Substitutions in a minibinder against a DUF4259 domain-containing protein

The target is a DUF4259 domain-containing protein from Nocardioides zeae.

Target sequence: MGTWGTGPFDNDGAADLLGEIEDGTFSFDAVEWAFDDGHLTTDGGEFAGALIELALIALEARDPSEEVADLDLDDFRAALTPDRLRWLVQQGERALSEESSEVYELWADAGEDELEEWRAATARSLTELRELV

Starting binder sequence: SDIFAEGIRRLRRAGSDKEFFHLLEPLSSAMAGTFRPENLRYLDELVAIVRERIPADNPRAKMEIKRTKRHRKYLAEQLAAQAAAAQ

Co-folded model of the target and the binder:
């Protein structure tokens, strides 16, 4: 289980978040535990990638993918204050840090091509999110 | 002798919540990825262990219970698909 592709929703962390949005139980406070460690855990990195993509979709900067097409993002969108968006940018930057990201280390262990595919896609999403802050 | 039964014993002996969650995540994933019918009962046992050990209002515990149930559903679907293909 765990991870099945390089996309932002291709992992268990994203599946957890989408499930909470579907159930109406998501909040940023409820997921902050994943970001508290100085070294970003796999859960934190997976949450960051998924939340960035969800933010871009909710702010209409991207079309929803199949995983998101039927979700009601109204409450999630309402939680995207400027401070929250800046916070998400910071978490994306952490996820891309070779020295402080467990998800980076896992992709590096998977292979050079896999790492670059994930890194480039994540970096592009992060650049797009910065433009909306 | 069963590595999943031993994993459960280690999980029950975890000395801190941090160690508990560290042991839980790979165990749940491995159970779901090993297509054995008895792992359905092990995944049910993992949910029970989280509920016994961690307060019900802990947000990480809530997410881990949902993840474990999703893993159980996936395993059940894979076992059903294997049974159908064998017929």
């Amino acid at each position: 289980m765990g991870t099945w592709g390089t996309g932002p929703f291709d992992n268990d962390g994203a599946a957890d978040l989408l499930g909470e949005i579907e159930d109406g139980t998501f909040s940023f406070d409820a997921v902050e535990w994943a970001f508290d460690d100085g070294h970003l855990t796999t859960d934190g990195g997976e949450f960051a990638g998924a939340l960035i993509e969800l933010a871009l979709i909710a702010l209409e900067a991207r079309d929803p993918s199949e995983e998101v097409a039927d979700l009601d993002l109204d409450d999630f969108r309402a939680a995207l204050t400027p401070d929250r968006l800046r916070w998400l940018v910071q978490q994306g930057e952490r996820a891309l840090s070779e020295e402080s990201s467990e998800v980076y280390e896992l992709w590096a262990d998977a292979g050079e091509d896999e790492l670059e595919e994930w890194r480039a896609a994540t970096a592009r999403s992060l650049t797009e999110l910065r433009e909306l802050v | 002798s069963d590595i999943f039964a031993e994993g459960i014993r280690r999980l029950r002996r975890a000395g801190s919540d941090k160690e508990f969650f560290h042991l839980l995540e790979p165990l749940s994933s491995a159970m779901a990825g090993t297509f054995r019918p008895e792992n359905l009962r092990y995944l049910d046992e993992l949910v029970a262990i989280v509920r016994e050990r961690i307060p019900a209002d802990n947000p990480r515990a809530k997410m881990e219970i949902k993840r474990t149930k999703r893993h159980r559903k996936y395993l059940a679907e894979q076992l059903a698909a294997q049974a159908a293909a064998a017929q």

All structures and outcomes here are computed predictions of the binding interface, not measurements.

1. The binder's M63, in helix 4, rests against the target's D16, E20 and F47, while its H71 touches M1 and hydrogen-bonds to D12. Should I expect M63R with H71E to change binding? Yes, the prediction is far worse, with no reliable placement on the target. Glutamate may be repelled by D12, and arginine may fit poorly beside F47. The starting sequence remains the working design.

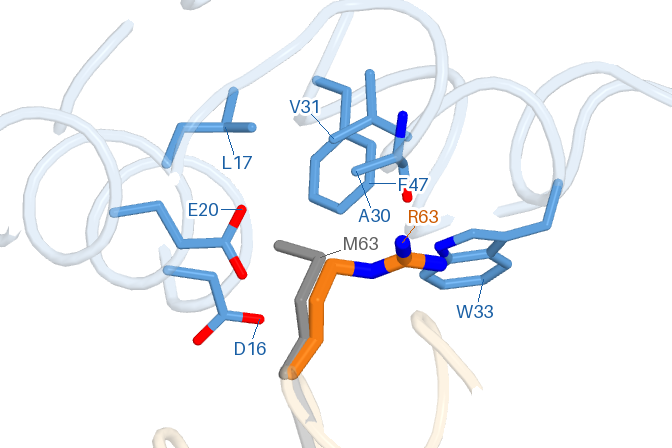
M63R, overlaid on the earlier pose near the target's D16, E20 and F47, with the old side chain gray, the new one orange and target residues blue. These views use one predicted model apiece and draw its polar contacts as dashes; only those that persist from model to model count as bonds in the text.

2. Further along helix 4 from M63, the binder's R67 forms salt bridges with the target's D16 and D43, and its Y74 lies against M1. I only have budget for variants that improve binding: does M63L with R67K and Y74P qualify? It doesn't; predicted binding falls steeply, and the complex is uncertain. Proline tends to break helices, and lysine offers fewer hydrogen bonds than arginine, so there is more than one suspect.

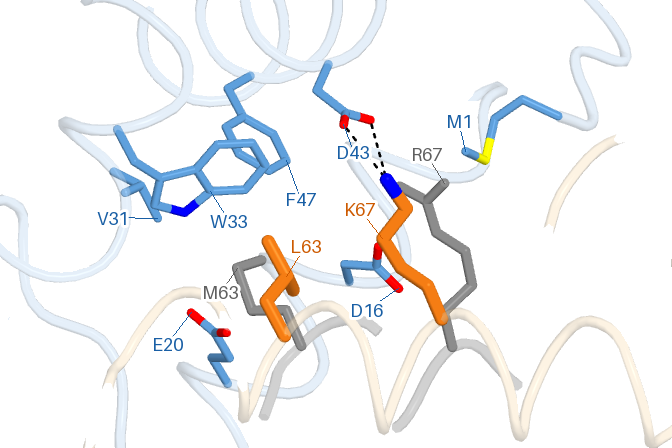
M63L and R67K with the target's D16, E20, D43 and F47.

3. Like M63 and R67, the binder's R70 contacts the target's D16; it also bridges to D12, hydrogen-bonds to that residue's backbone and touches A15. What do M63V, R67N and R70L together do to target engagement? Probably weaken it greatly, as no dependable binding arrangement emerges. Removing two positive charges from an acidic patch is a plausible cause.

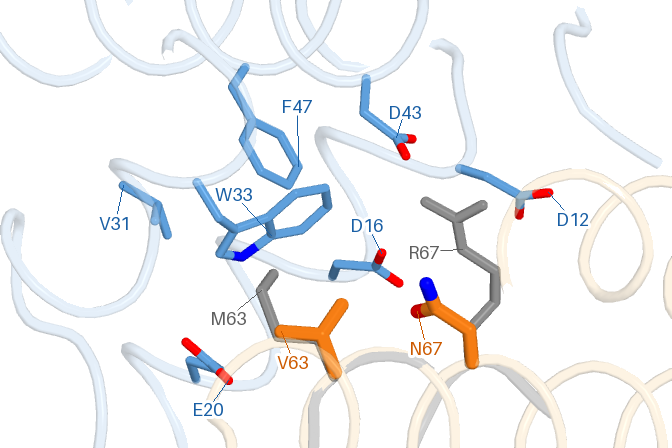
M63V and R67N, overlaid on the earlier pose near the target's D12, D16, D43 and F47.

4. In the binder's helix 2, K18 pairs with the target's D37, and E25 sits near the similarly charged D43. The binder's R60, in helix 4, leans on W33 and bridges to D43. Will K18V, E25K and R60L leave binding intact? No, it is predicted to be much worse, and the binder's position becomes unclear. Any relief of repulsion at position 25 may be outweighed by losing two salt bridges.

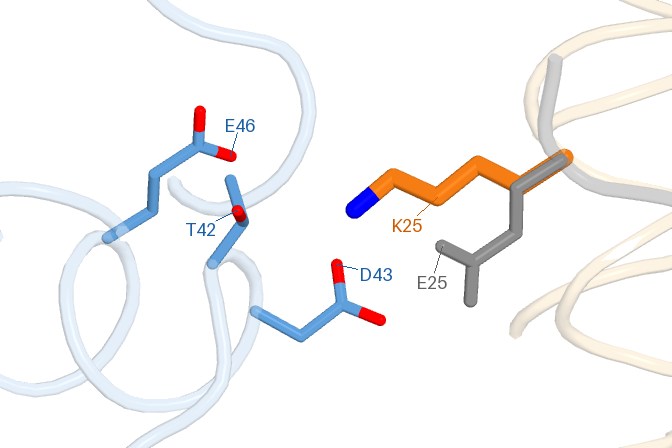
E25K, overlaid on the earlier pose near the target's T42, D43 and E46.

5. The binder's G33, in helix 2, has no consistent partner, and its P59, in helix 4, touches the target's A30. Does G33D with P59D earn a place in my budget? It does; predicted binding goes up. D33 gains a hydrogen bond to the backbone of the target's M1, and D59 keeps the A30 contact. The new bond may explain the gain, though replacing glycine and proline could also steady the helices. Both substitutions enter the working design.

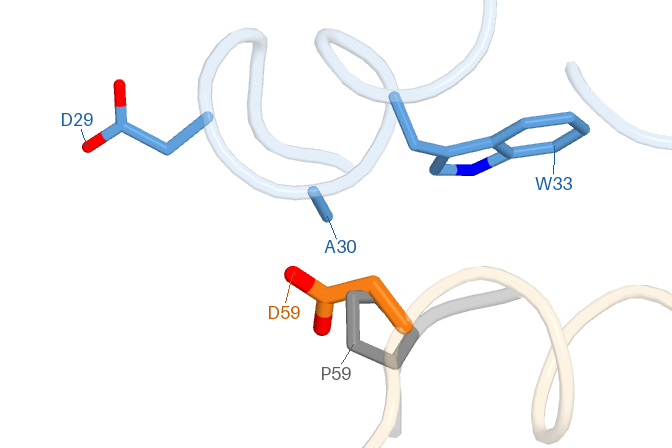
P59D beside the target's D29, A30 and W33.

6. The binder's R60 and R67 share the target's D43, and its Y74 meets M1. What follows for engagement from R60W, R67E and Y74W? Probably a severe weakening, with no trustworthy model of the complex. Both bridges to D43 are forfeited, and glutamate at 67 would face a cluster of aspartates, so repulsion likely contributes.

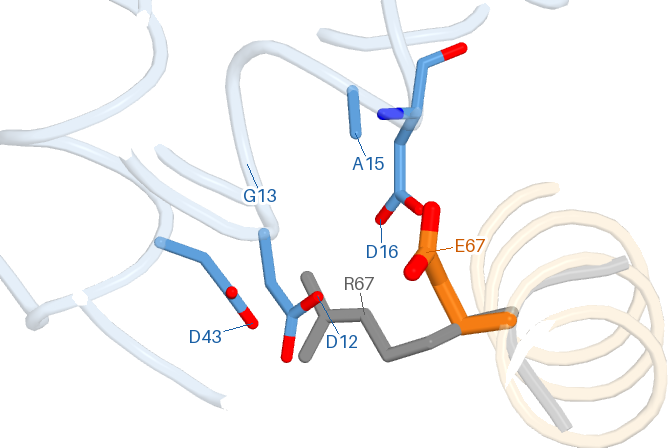
R67E, overlaid on the earlier pose near the target's D12, D16 and D43.

7. The binder's S29, in helix 2, now only grazes the target's M1, while its D33 bonds to the M1 backbone and its R67 spans D16 and D43. Should I expect S29L, D33N and R67A to alter binding? Yes, greatly for the worse in the prediction, which cannot settle on a bound position. Asparagine can still hydrogen-bond, but alanine cannot replace arginine's reach or charge, making R67A the likeliest cause.

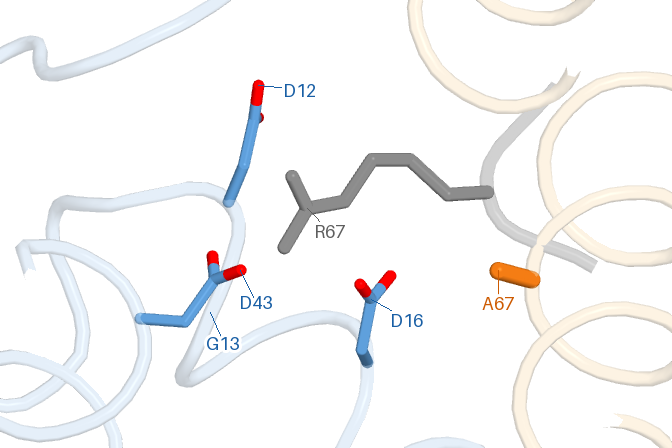
R67A with the target's D12, D16 and D43.

8. The binder's A32, in helix 2, brushes the target's M1, its D59 touches A30, and its R67 holds two salt bridges. Is A32V with D59M and R67H worth funding? It isn't; expected binding drops sharply, and the docking is unreliable. Histidine is shorter than arginine and mostly neutral, so it probably cannot sustain those bridges, although the other substitutions may share the blame.

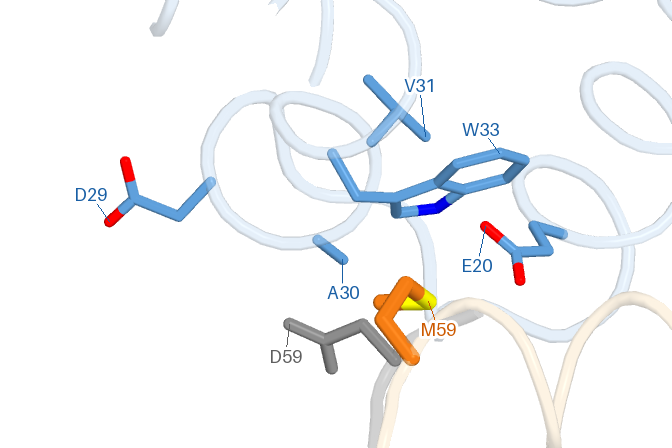
D59M, overlaid on the earlier pose near the target's D29, A30 and W33.

9. The binder's S29 and A32 each make only glancing contact with the target's M1. How does engagement respond to S29T with A32M? Probably with no real change. T29 skims the target's D12, and M32 settles against M1, but the binder's H71 loses its own contact with M1. One contact seems to be traded for another, and the working design keeps S29 and A32.

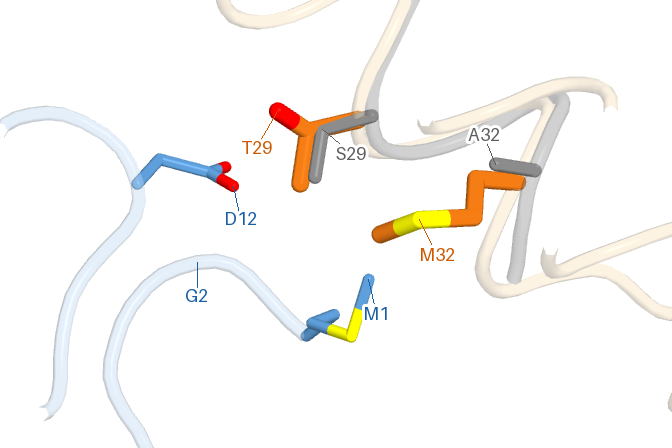
S29T and A32M near the target's M1, G2 and D12.

10. The binder's D33 bonds to the backbone of the target's M1, its M63 lies against D16, E20 and F47, and its E64, in helix 4, sits near the negative D43. Do D33V, M63N and E64M leave binding as it is? They change it, for the better in the prediction. V33 only grazes M1, N63 hydrogen-bonds to D16 and touches the target's W33, and M64 also rests on W33. The salt bridges from the binder's R60 to D43 and K66 to E20 disappear. Exchanging a repelled charge for nonpolar contact at 64 may outweigh these losses, but the round does not isolate it. All three substitutions are carried forward.

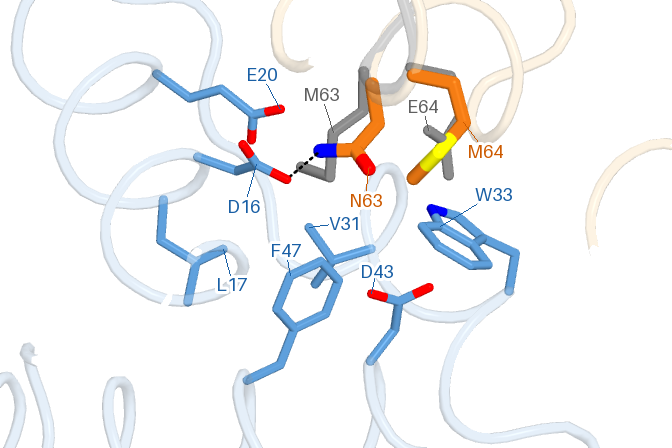
M63N and E64M among the target's D16, W33, D43 and F47.

11. The binder's K66, in helix 4, bridges to the target's D23 and hydrogen-bonds to T25, while its H71 engages M1 and D12. Should my budget cover K66Y with H71K? No; modelled binding is far weaker, with no convincing bound structure. Tyrosine gives up the charge that suits D23, and lysine may lack the shape that lets histidine's ring fit against M1 and D12.

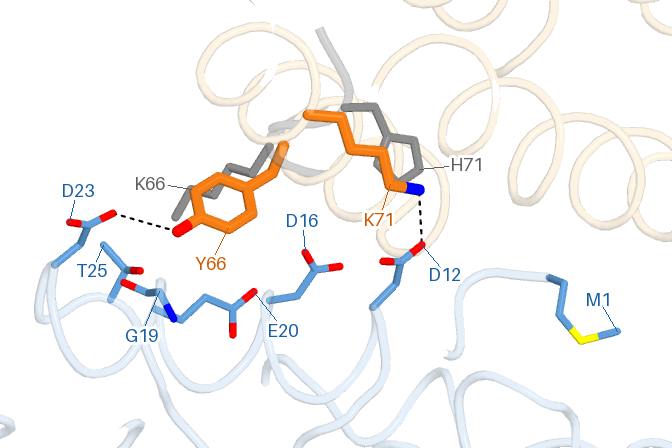
K66Y and H71K with the target's M1, D12, D23 and T25.

12. The binder's A32 lightly touches the target's M1, and its R70 ties together D12, A15 and D16. What is the consequence of A32Q with R70V? Probably much weaker engagement. Q32 lies against M1, but V70 makes no lasting contact, and the binder's H71 no longer nestles against M1 or D12. Since a larger residue at 32 is tolerated in round 9, losing R70's network is the more likely explanation.

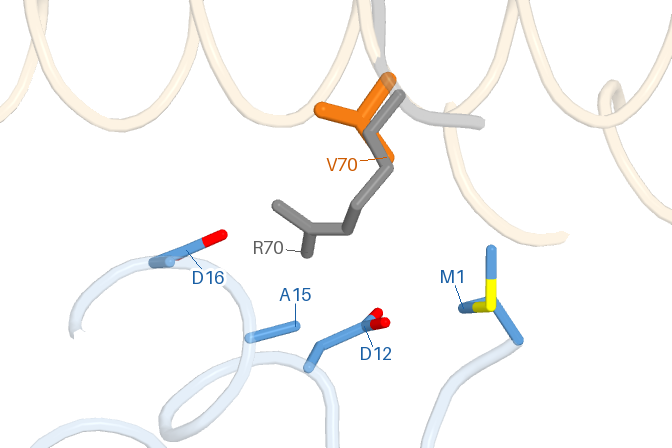
R70V near the target's D12, A15 and D16.

13. The binder's S29 now shares a backbone hydrogen bond with the target's M1, and its R67 still contacts D12, D16 and D43. Would binding stay intact with S29N and R67I? No, it is computed to be far worse, and the pose is in doubt. Isoleucine would put a nonpolar group among carboxylates, which fits the poor showing of every variant so far that lacks R67.

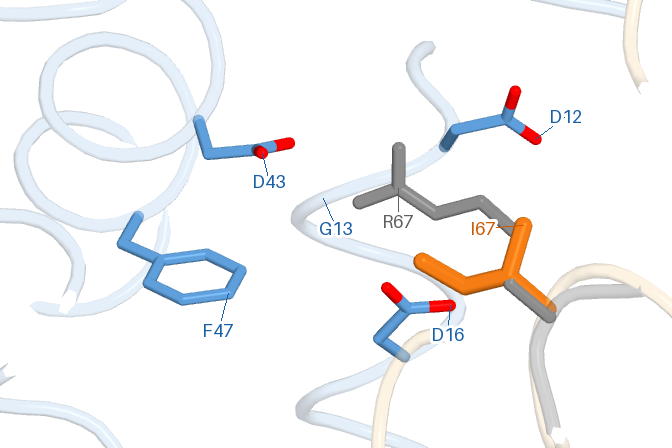
R67I, overlaid on the earlier pose near the target's D12, D16 and D43.

14. The binder's E25 now lies near the target's negative D12, and its K66 holds D23 and T25. Does E25M with K66E qualify as an improvement? It doesn't; predicted binding goes down a long way. Neither new side chain keeps a regular partner on the target. Reversing the charge near E20 and D23 probably costs more than removing the repulsion at binder position 25 returns.

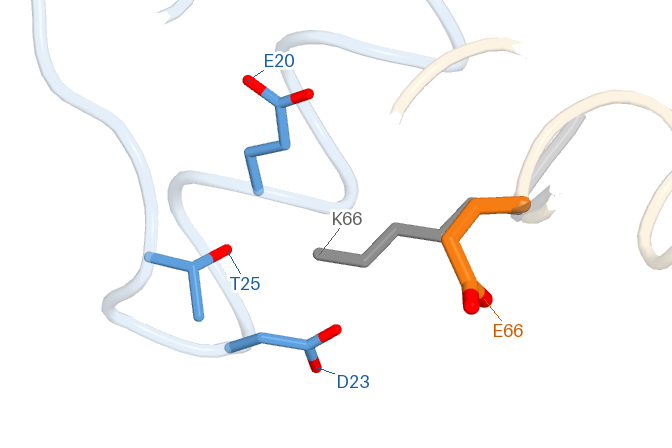
K66E near the target's E20, D23 and T25.

15. The binder's N63 hydrogen-bonds to the target's D16 and touches W33. What does N63M alone do to engagement? Probably strengthens it. Methionine regains its contacts with the target's E20 and F47 while still touching D16, and the binder's R60 recovers its bridge to D43. A long, flexible, nonpolar side chain seems to fill this spot better than a short polar one. This suggests that the gain in round 10 comes from D33V, E64M or both. M63 returns to the working design.

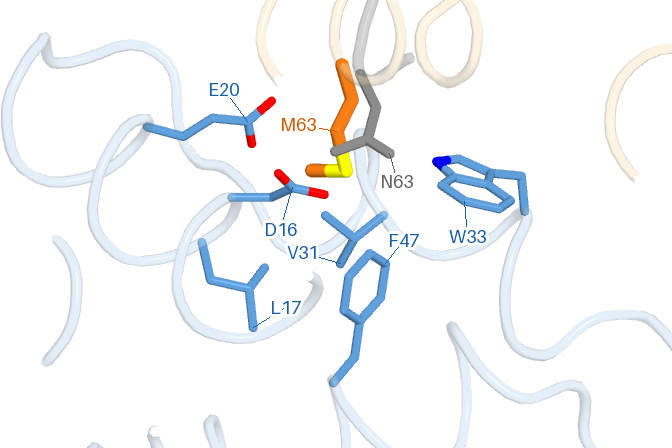
N63M among the target's D16, E20, W33 and F47.

16. The binder's S29 skims the target's M1, G2 and D12, and its R70 bridges D12 and D16. Should I expect S29Q with R70Y to change binding? Yes, the forecast is much worse, with no credible placement of the binder. Like leucine and valine before it, tyrosine lacks the positive charge that these aspartates appear to need. Neither substitution is kept.

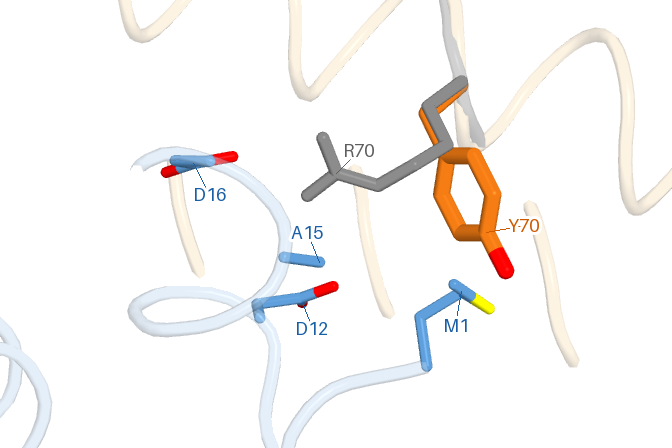
R70Y, overlaid on the earlier pose near the target's D12, A15 and D16.

The best design is the one from round 15, which differs from the start by G33V, P59D and E64M. Its interface is modelled with confidence, and it is predicted to bind far better than the starting binder.

Final binder sequence: SDIFAEGIRRLRRAGSDKEFFHLLEPLSSAMAVTFRPENLRYLDELVAIVRERIPADNDRAKMMIKRTKRHRKYLAEQLAAQAAAAQ

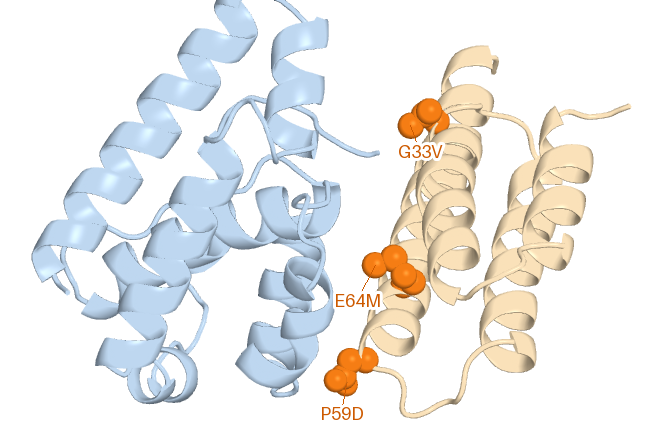
The whole final complex, with the target pale blue, the binder pale orange and the side chains that differ from the start as orange spheres.

The predictions favor a binder whose helix 4 presents positive side chains to the target's acidic surface: R67 to D16 and D43, R70 to D12 and D16, K66 to D23, and R60 to D43. Every variant that replaces one of these fares far worse, although each also carries other substitutions. The binder's H71 and Y74, against the target's M1, and K18, paired with D37, look worth keeping on similarly indirect evidence.

Among these charges, the predictions favor nonpolar contact. Methionine at binder position 63, reaching the target's F47, has the most direct support, and methionine at 64, against W33, is a likely help. V33 and D59 belong to the best design without separate proof of their value, and extra contact with the target's M1 from binder position 32 shows no benefit. The changes to avoid are removing or reversing the positive charges along helix 4, shortening M63, and placing proline within that helix at 74.